# Substitutions in a minibinder against a DUF1990 domain-containing protein

The binder covers a surface of the DUF1990 domain-containing protein from Corynebacterium hindlerae where a helix lies beside a set of strands. Arginines are plentiful here, interspersed with hydrophobic side chains.

Target sequence: MAPVTYPQKYIGISRNLSTHQGLLEAAGWHCFRIRSRIGTGKAAFETACGRLMAWEMQRHAGLRPLIDDHTVTLHLGPIKHRCFIVHAEQTAESACASYGTMPGHWESGEESFRVWMEADAVWAECAAFSRPQSWVTKIGGPVARLGQRIMARRYLGALVTSD

Starting binder, 89 residues: GKEEEKFIKFVLKLVKEKKPDLPSEDIKELKKGIKGPVIDILENLLFDEIDKIPISFDTKVKIYVKIDFLLNKNRDEIVEKVSKIIKSN

The predicted pose of the binder on its target:
């Protein structure tokens, strides 16, 4: 059993969010997908995949990830949030990593990050379902939602190749 | 006010400009006019434009907050007008 804060039957469904969004929203989950073009060509694709799989998104966001088995602890100063690594796969055509929140996290939910190519364009996507788990995020409602979307964009921005 | 009218005009101009590059799923959502999904798409487009400006992340966040406020304050008008633009082709 994965030690996540959300129902076991939802594990991994952030990778297929468009199919499951109606069910999740009816059950009280907030869903979003953010897509960005991050580069051009195979070299940019391979670099982005490497960054995704090497936790570079989190580091560029100011977090310090510490991996222990199938869990990651994300440190931001004195605050730490634990996530379970639901999925991590890299192929010649794509890379995908999925993370589910563990007890003590401010949010309950799962997010997936994917990098792929369409012709020579390199795309990245964050797909997530979540709901508040702490009083801070419950009180912050719309502000917490915006912050979550801003952080997702910051994560995807770390995959952009400067050259 | 005048600032809101200028913002809405900019949003509509941006949608017209970016329409050929939007994925088909986004076009479908913009046509439907369901407010949540439409606002998410518009925010992504507007935030992409802000990200091109060489300013600090802290400054970008302040602009993101203002964009989010303006989109939601004028939600009904923006969604309706964007849907008309998307459908007119």
């Amino acid at each position: 059993m994965a030690p996540v804060t959300y129902p076991q039957k939802y594990i991994g469904i952030s990778r297929n969010l468009s199919t499951h969004q109606g069910l999740l929203e009816a059950a009280g989950w907030h869903c979003f997908r953010i897509r960005s073009r991050i580069g051009t060509g195979k070299a940019a694709f391979e670099t982005a995949c490497g960054r995704l799989m090497a936790w570079e998104m989190q580091r560029h966001a100011g977090l310090r990830p510490l991996i222990d088995d199938h869990t990651v602890t994300l440190h931001l100063g004195p605050i730490k949030h634990r996530c379970f690594i639901v999925h991590a796969e890299q192929t010649a055509e794509s890379a995908c990593a999925s993370y589910g929140t563990m007890p003590g996290h401010w949010e309950s939910g799962e997010e997936s990050f994917r990098v792929w190519m369409e012709a020579d364009a390199v795309w990245a996507e964050c797909a997530a379902f979540s709901r508040p788990q702490s009083w801070v995020t419950k009180i912050g409602g719309p502000v917490a939602r915006l912050g979550q979307r801003i952080m997702a964009r910051r994560y995807l921005g770390a995959l952009v190749t400067s050259d | 006010g005048k600032e809101e009218e200028k913002f809405i005009k900019f949003v509509l101009k941006l949608v017209k400009e970016k329409k050929p590059d939007l994925p088909s799923e986004d076009i479908k959502e913009l046509k439907k006019g369901i407010k949540g999904p439409v606002i998410d798409i518009l925010e992504n487009l507007l935030f992409d434009e802000i990200d091109k400006i060489p300013i600090s992340f802290d400054t970008k966040v302040k602009i993101y907050v203002k964009i989010d406020f303006l989109l939601n304050k004028n939600r009904d008008e923006i969604v309706e007008k964007v849907s008309k633009i998307i459908k007119s082709n």

All structures and outcomes below come from computational prediction of the interface, not from measurement.

In the starting design, binder helix 3 pairs E43 with target R149 and gathers N44, F47, D48 and D51 around target R153. Helix 4 rests against target L146, I150 and R154, while E25 in helix 2 pairs with target R33. Each variant is made from, and compared with, the working design, meaning the best one so far.

## 1. N44Q

In this model, N44Q appears to weaken binding. Binder N44 hydrogen-bonds to target R153, whereas the variant cannot be placed reliably. Glutamine keeps the amide but adds a methylene, so reach may matter here.

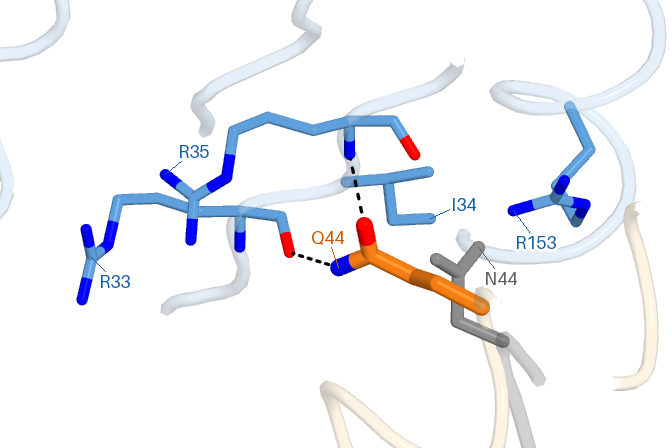
N44Q with target R33, I34, R35 and R153, showing the old side chain in gray, the new in orange and target residues in blue. These views use one predicted model apiece and draw its polar contacts as dashes; the description keeps to bonds found in a majority of the models.

## 2. E43A, N44K and D48N

These substitutions amount to a predicted downgrade, with no dependable pose. They remove the acids paired with target R149 and R153 and put a positive charge at binder position 44. Poorer charge complementarity is plausible, though no single substitution can be blamed.

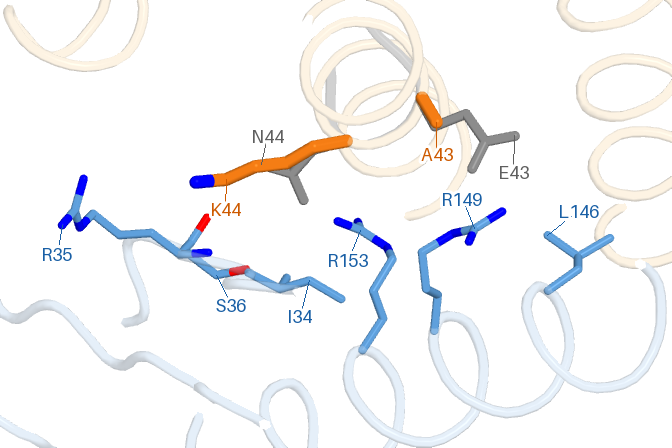
N44K and E43A, laid onto the earlier pose, with target I34, R35, S36, L146, R149 and R153.

## 3. N44E, Y64F and D68L

With this combination, predicted binding is down. The original residues contact target R153, I150 and L146, respectively. The variant's placement is too uncertain to show what their replacements do.

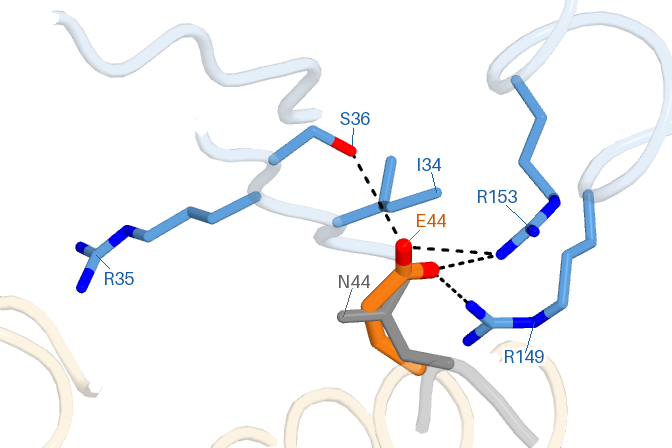
N44E with target I34, R35, S36, R149 and R153.

## 4. Y64D

Introduced into the working design, Y64D impairs modelled binding. The tyrosine in helix 4 lies against target I150, and no reliable pose emerges without it. A small, charged aspartate is probably a poor partner for that hydrophobic side chain.

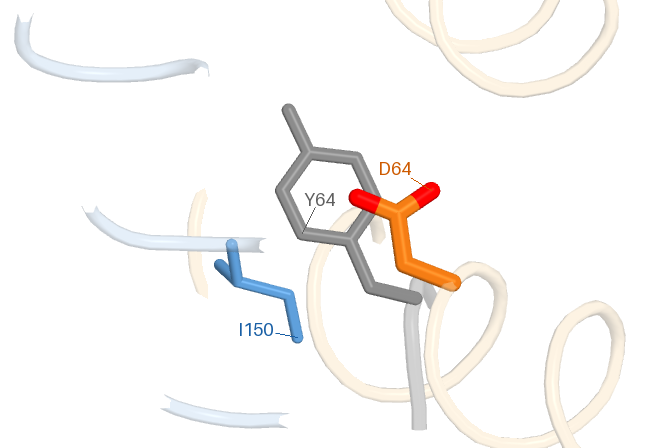
Y64D with target I150.

## 5. N44L

N44L looks like a step backward in the prediction, and its pose is uncertain. Leucine is close to asparagine in size, but its side chain cannot hydrogen-bond to target R153. Together with N44Q, this suggests that both polarity and length matter. The starting sequence remains the working design.

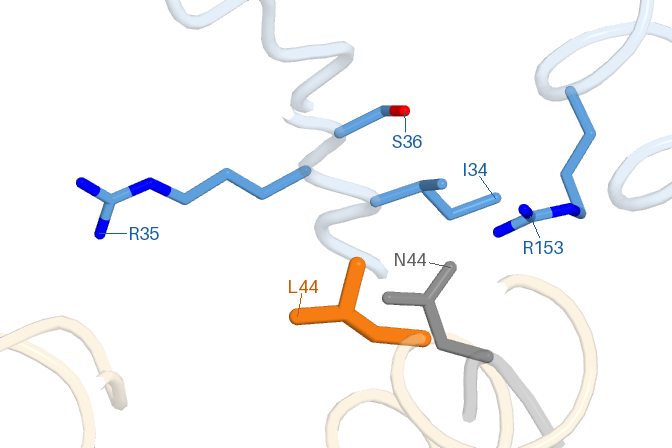
N44L with target I34, R35, S36 and R153.

## 6. E29D

In this model, E29D appears to improve binding greatly. E29, in binder helix 2, has no stable partner, whereas D29 forms salt bridges with target R33 and R35. The shorter acid may hold its charge in a better position for these strand arginines.

Elsewhere, binder S24 gains hydrogen bonds to target E118, and binder P37 meets target Q21. Binder E25 and F57 lose target R33 and R154, respectively. E29D is carried forward.

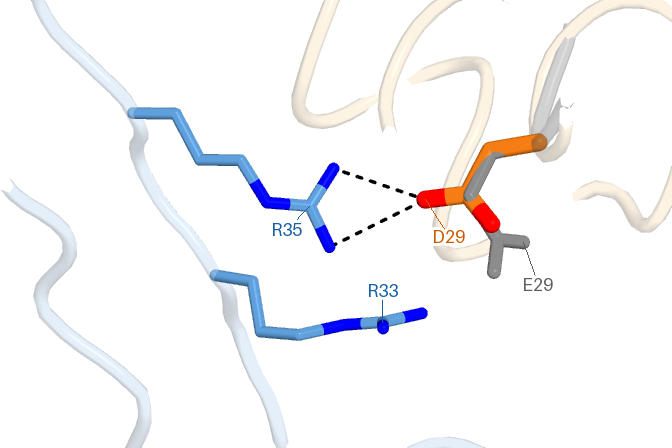
E29D with target R33 and R35, the old binder laid onto the new pose.

## 7. D26W

D26W represents a large downgrade in predicted binding. D26, in helix 2, forms a salt bridge with target R35, while the bulky, neutral tryptophan finds no lasting contact. The binder shifts, gaining contacts with target R33, I150 and R154 but losing those with E118 and W123. The aspartate probably helps anchor helix 2 to the strands.

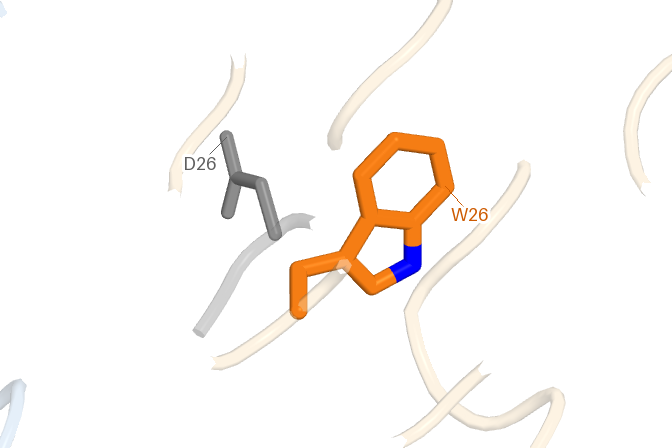
D26W, the old binder laid onto the new pose, with no target residue close enough to draw.

## 8. E25Q, G36Y and F47Y

With these substitutions, computed binding falls sharply. In the working design, binder E25 pairs with target R35 and R114, despite lying near target E125. In helix 3, G36 grazes target Q21, and F47 rests on target L146 and R153. Lost charge or added bulk could be responsible, but the variant gives no trustworthy pose and the effects cannot be separated.

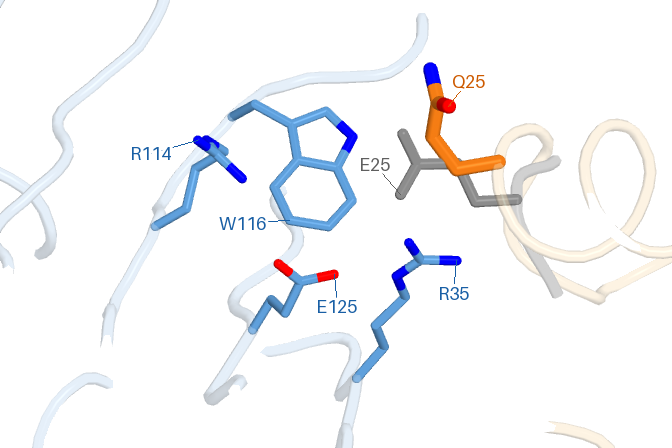
E25Q with target R35, R114, W116 and E125.

## 9. P23H

Placed in the working design, P23H boosts predicted binding. This loop proline sits against target R35 and W123. Histidine keeps both contacts and also touches and hydrogen-bonds to target E118, so it probably helps by combining a ring with a donor.

Binder S24 gives up its bonds to target E118, and binder E25 no longer packs against target R35. Meanwhile, binder N44 gains a hydrogen bond to target S36, and binder F57 returns to target R154. P23H is carried forward.

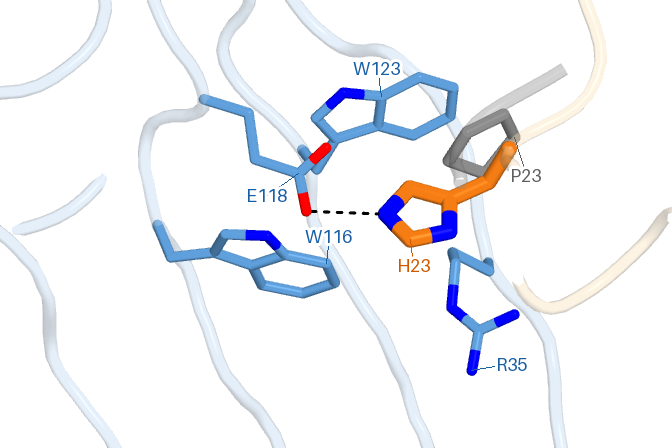
P23H with target R35, W116, E118 and W123.

## 10. K32E

K32E looks neutral in the prediction. Neither side chain at this helix 2 position consistently touches the target, which may explain why reversing the charge matters so little. The working design keeps K32.

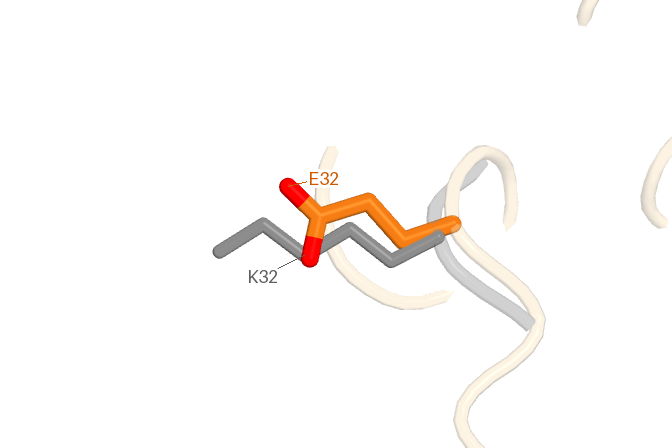
K32E, with no target residue close enough to draw.

## 11. I34K, E43Y and S88A

In this model, the combination appears to strengthen binding. Binder position 43 trades its salt bridge with target R149 for packing against it, and binder D40 gains packing with target R33. Binder positions 34, in a loop, and 88, in helix 4, have no persistent contact before or after. Aromatic rings often pack well against arginine, but the tyrosine's contribution is not isolated here. All three substitutions are carried forward.

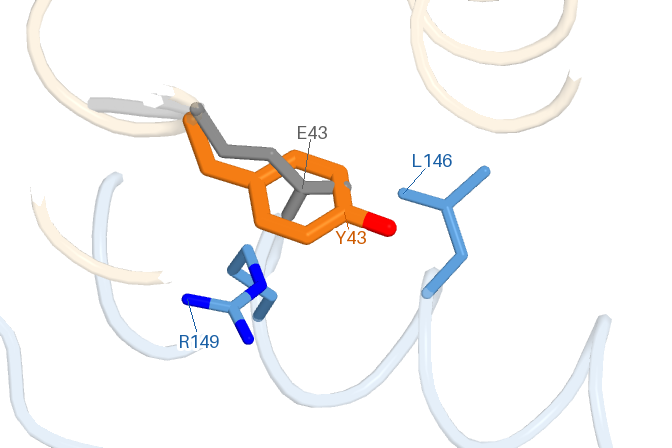
E43Y with target L146 and R149.

## 12. Y43K

Y43K amounts to a predicted downgrade. Lysine still lies against target R149, but brings a positive charge close to it. Repulsion and loss of the ring probably outweigh a new contact between binder F47 and the same arginine.

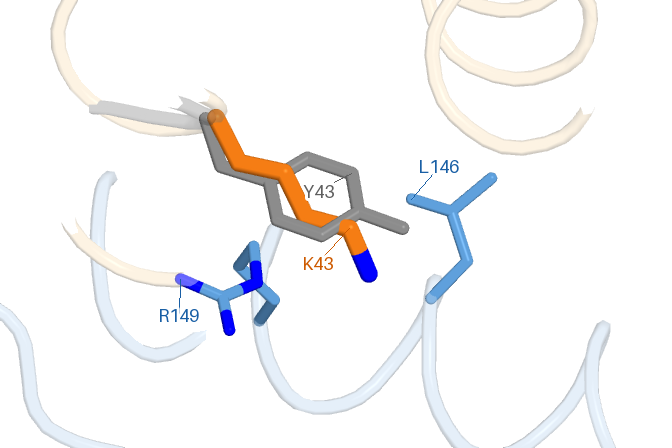
Y43K with target L146 and R149.

## 13. H23E

With H23E, expected binding is far below that of the working design. Glutamate keeps contact with target W123 and forms a salt bridge with target R35, but replaces the hydrogen bond to target E118 with a close approach of negative charges. That conflict seems to cost more than the salt bridge returns.

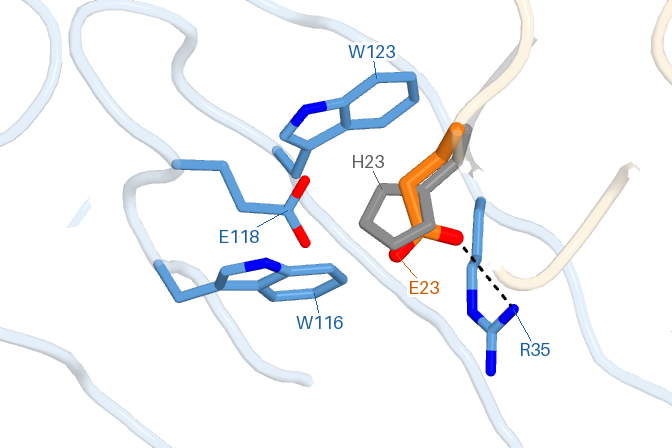
H23E with target R35, W116, E118 and W123.

## 14. F47Y

Introduced alone, F47Y impairs modelled binding. Phenylalanine spans target L146 and R153, whereas tyrosine retains only R153. Binder D40 and D68 also lose their packing against target R33 and L146, respectively, although binder E25 regains packing with target R35. The added hydroxyl may fit poorly beside the hydrophobic leucine.

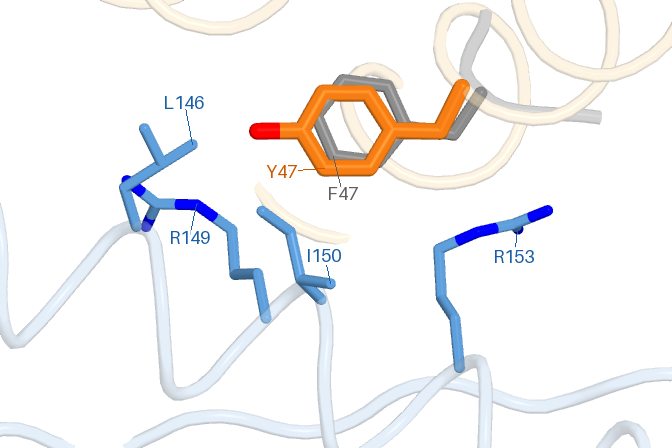
F47Y with target L146, R149, I150 and R153.

## 15. L22V, D29Q and N44E

This variant looks like a step backward in predicted binding. Binder loop position 22 loses a marginal contact with target W123, and Q29 exchanges the salt bridge to target R33 for a faint contact with target S18.

Binder N44 hydrogen-bonds to target S36, R153 and the R35 backbone. E44 instead lies against target I34 and R153 and forms salt bridges with R149 and R153, while binder D68 gains one with target R145. The new ion pairs apparently fail to offset the losses, though the cost of each substitution is unresolved.

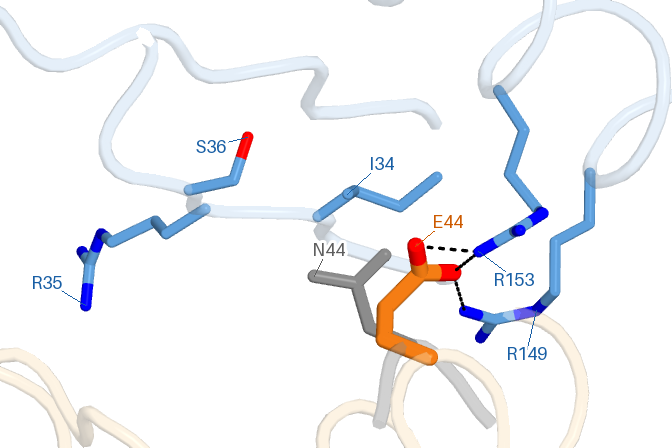
N44E with target I34, R35, S36, R149 and R153.

## Final design and target preferences

The best design is variant 11, which carries P23H, E29D, I34K, E43Y and S88A. It is predicted to bind far better than the start, with a confidently modelled interface.

Final sequence: GKEEEKFIKFVLKLVKEKKPDLHSEDIKDLKKGKKGPVIDILYNLLFDEIDKIPISFDTKVKIYVKIDFLLNKNRDEIVEKVSKIIKAN

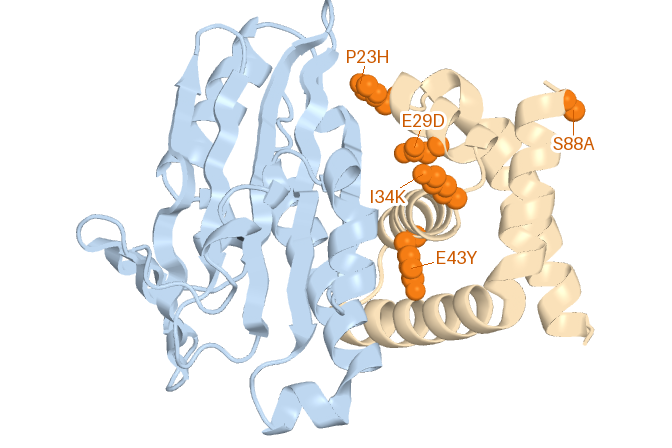
The final complex, with the target in pale blue, the binder in pale orange and side chains that differ from the start as orange spheres.

Against the target's strands, the predictions favor short acids at binder positions 26 and 29, paired with target R35 and R33. They favor histidine at binder position 23, where it can both pack against target W123 and hydrogen-bond to target E118. The compact amide of binder N44 links the strands to the target's helix.

Along that helix, the favored design places binder Y43 and D40 against target R149, and the acids D48 and D51 against target R153. Binder F47, V65 and D68 cover target L146, while the aromatic binder residues F57 and Y64 cover target I150.

The predictions disfavor an acid at binder position 23, tryptophan at 26, lysine at 43, a longer or nonpolar side chain at 44, a ring hydroxyl at 47 and aspartate at 64. Although this surface is rich in arginine, added negative charge appears to help only where it reaches one without crowding a target acid or displacing useful packing and hydrogen bonds.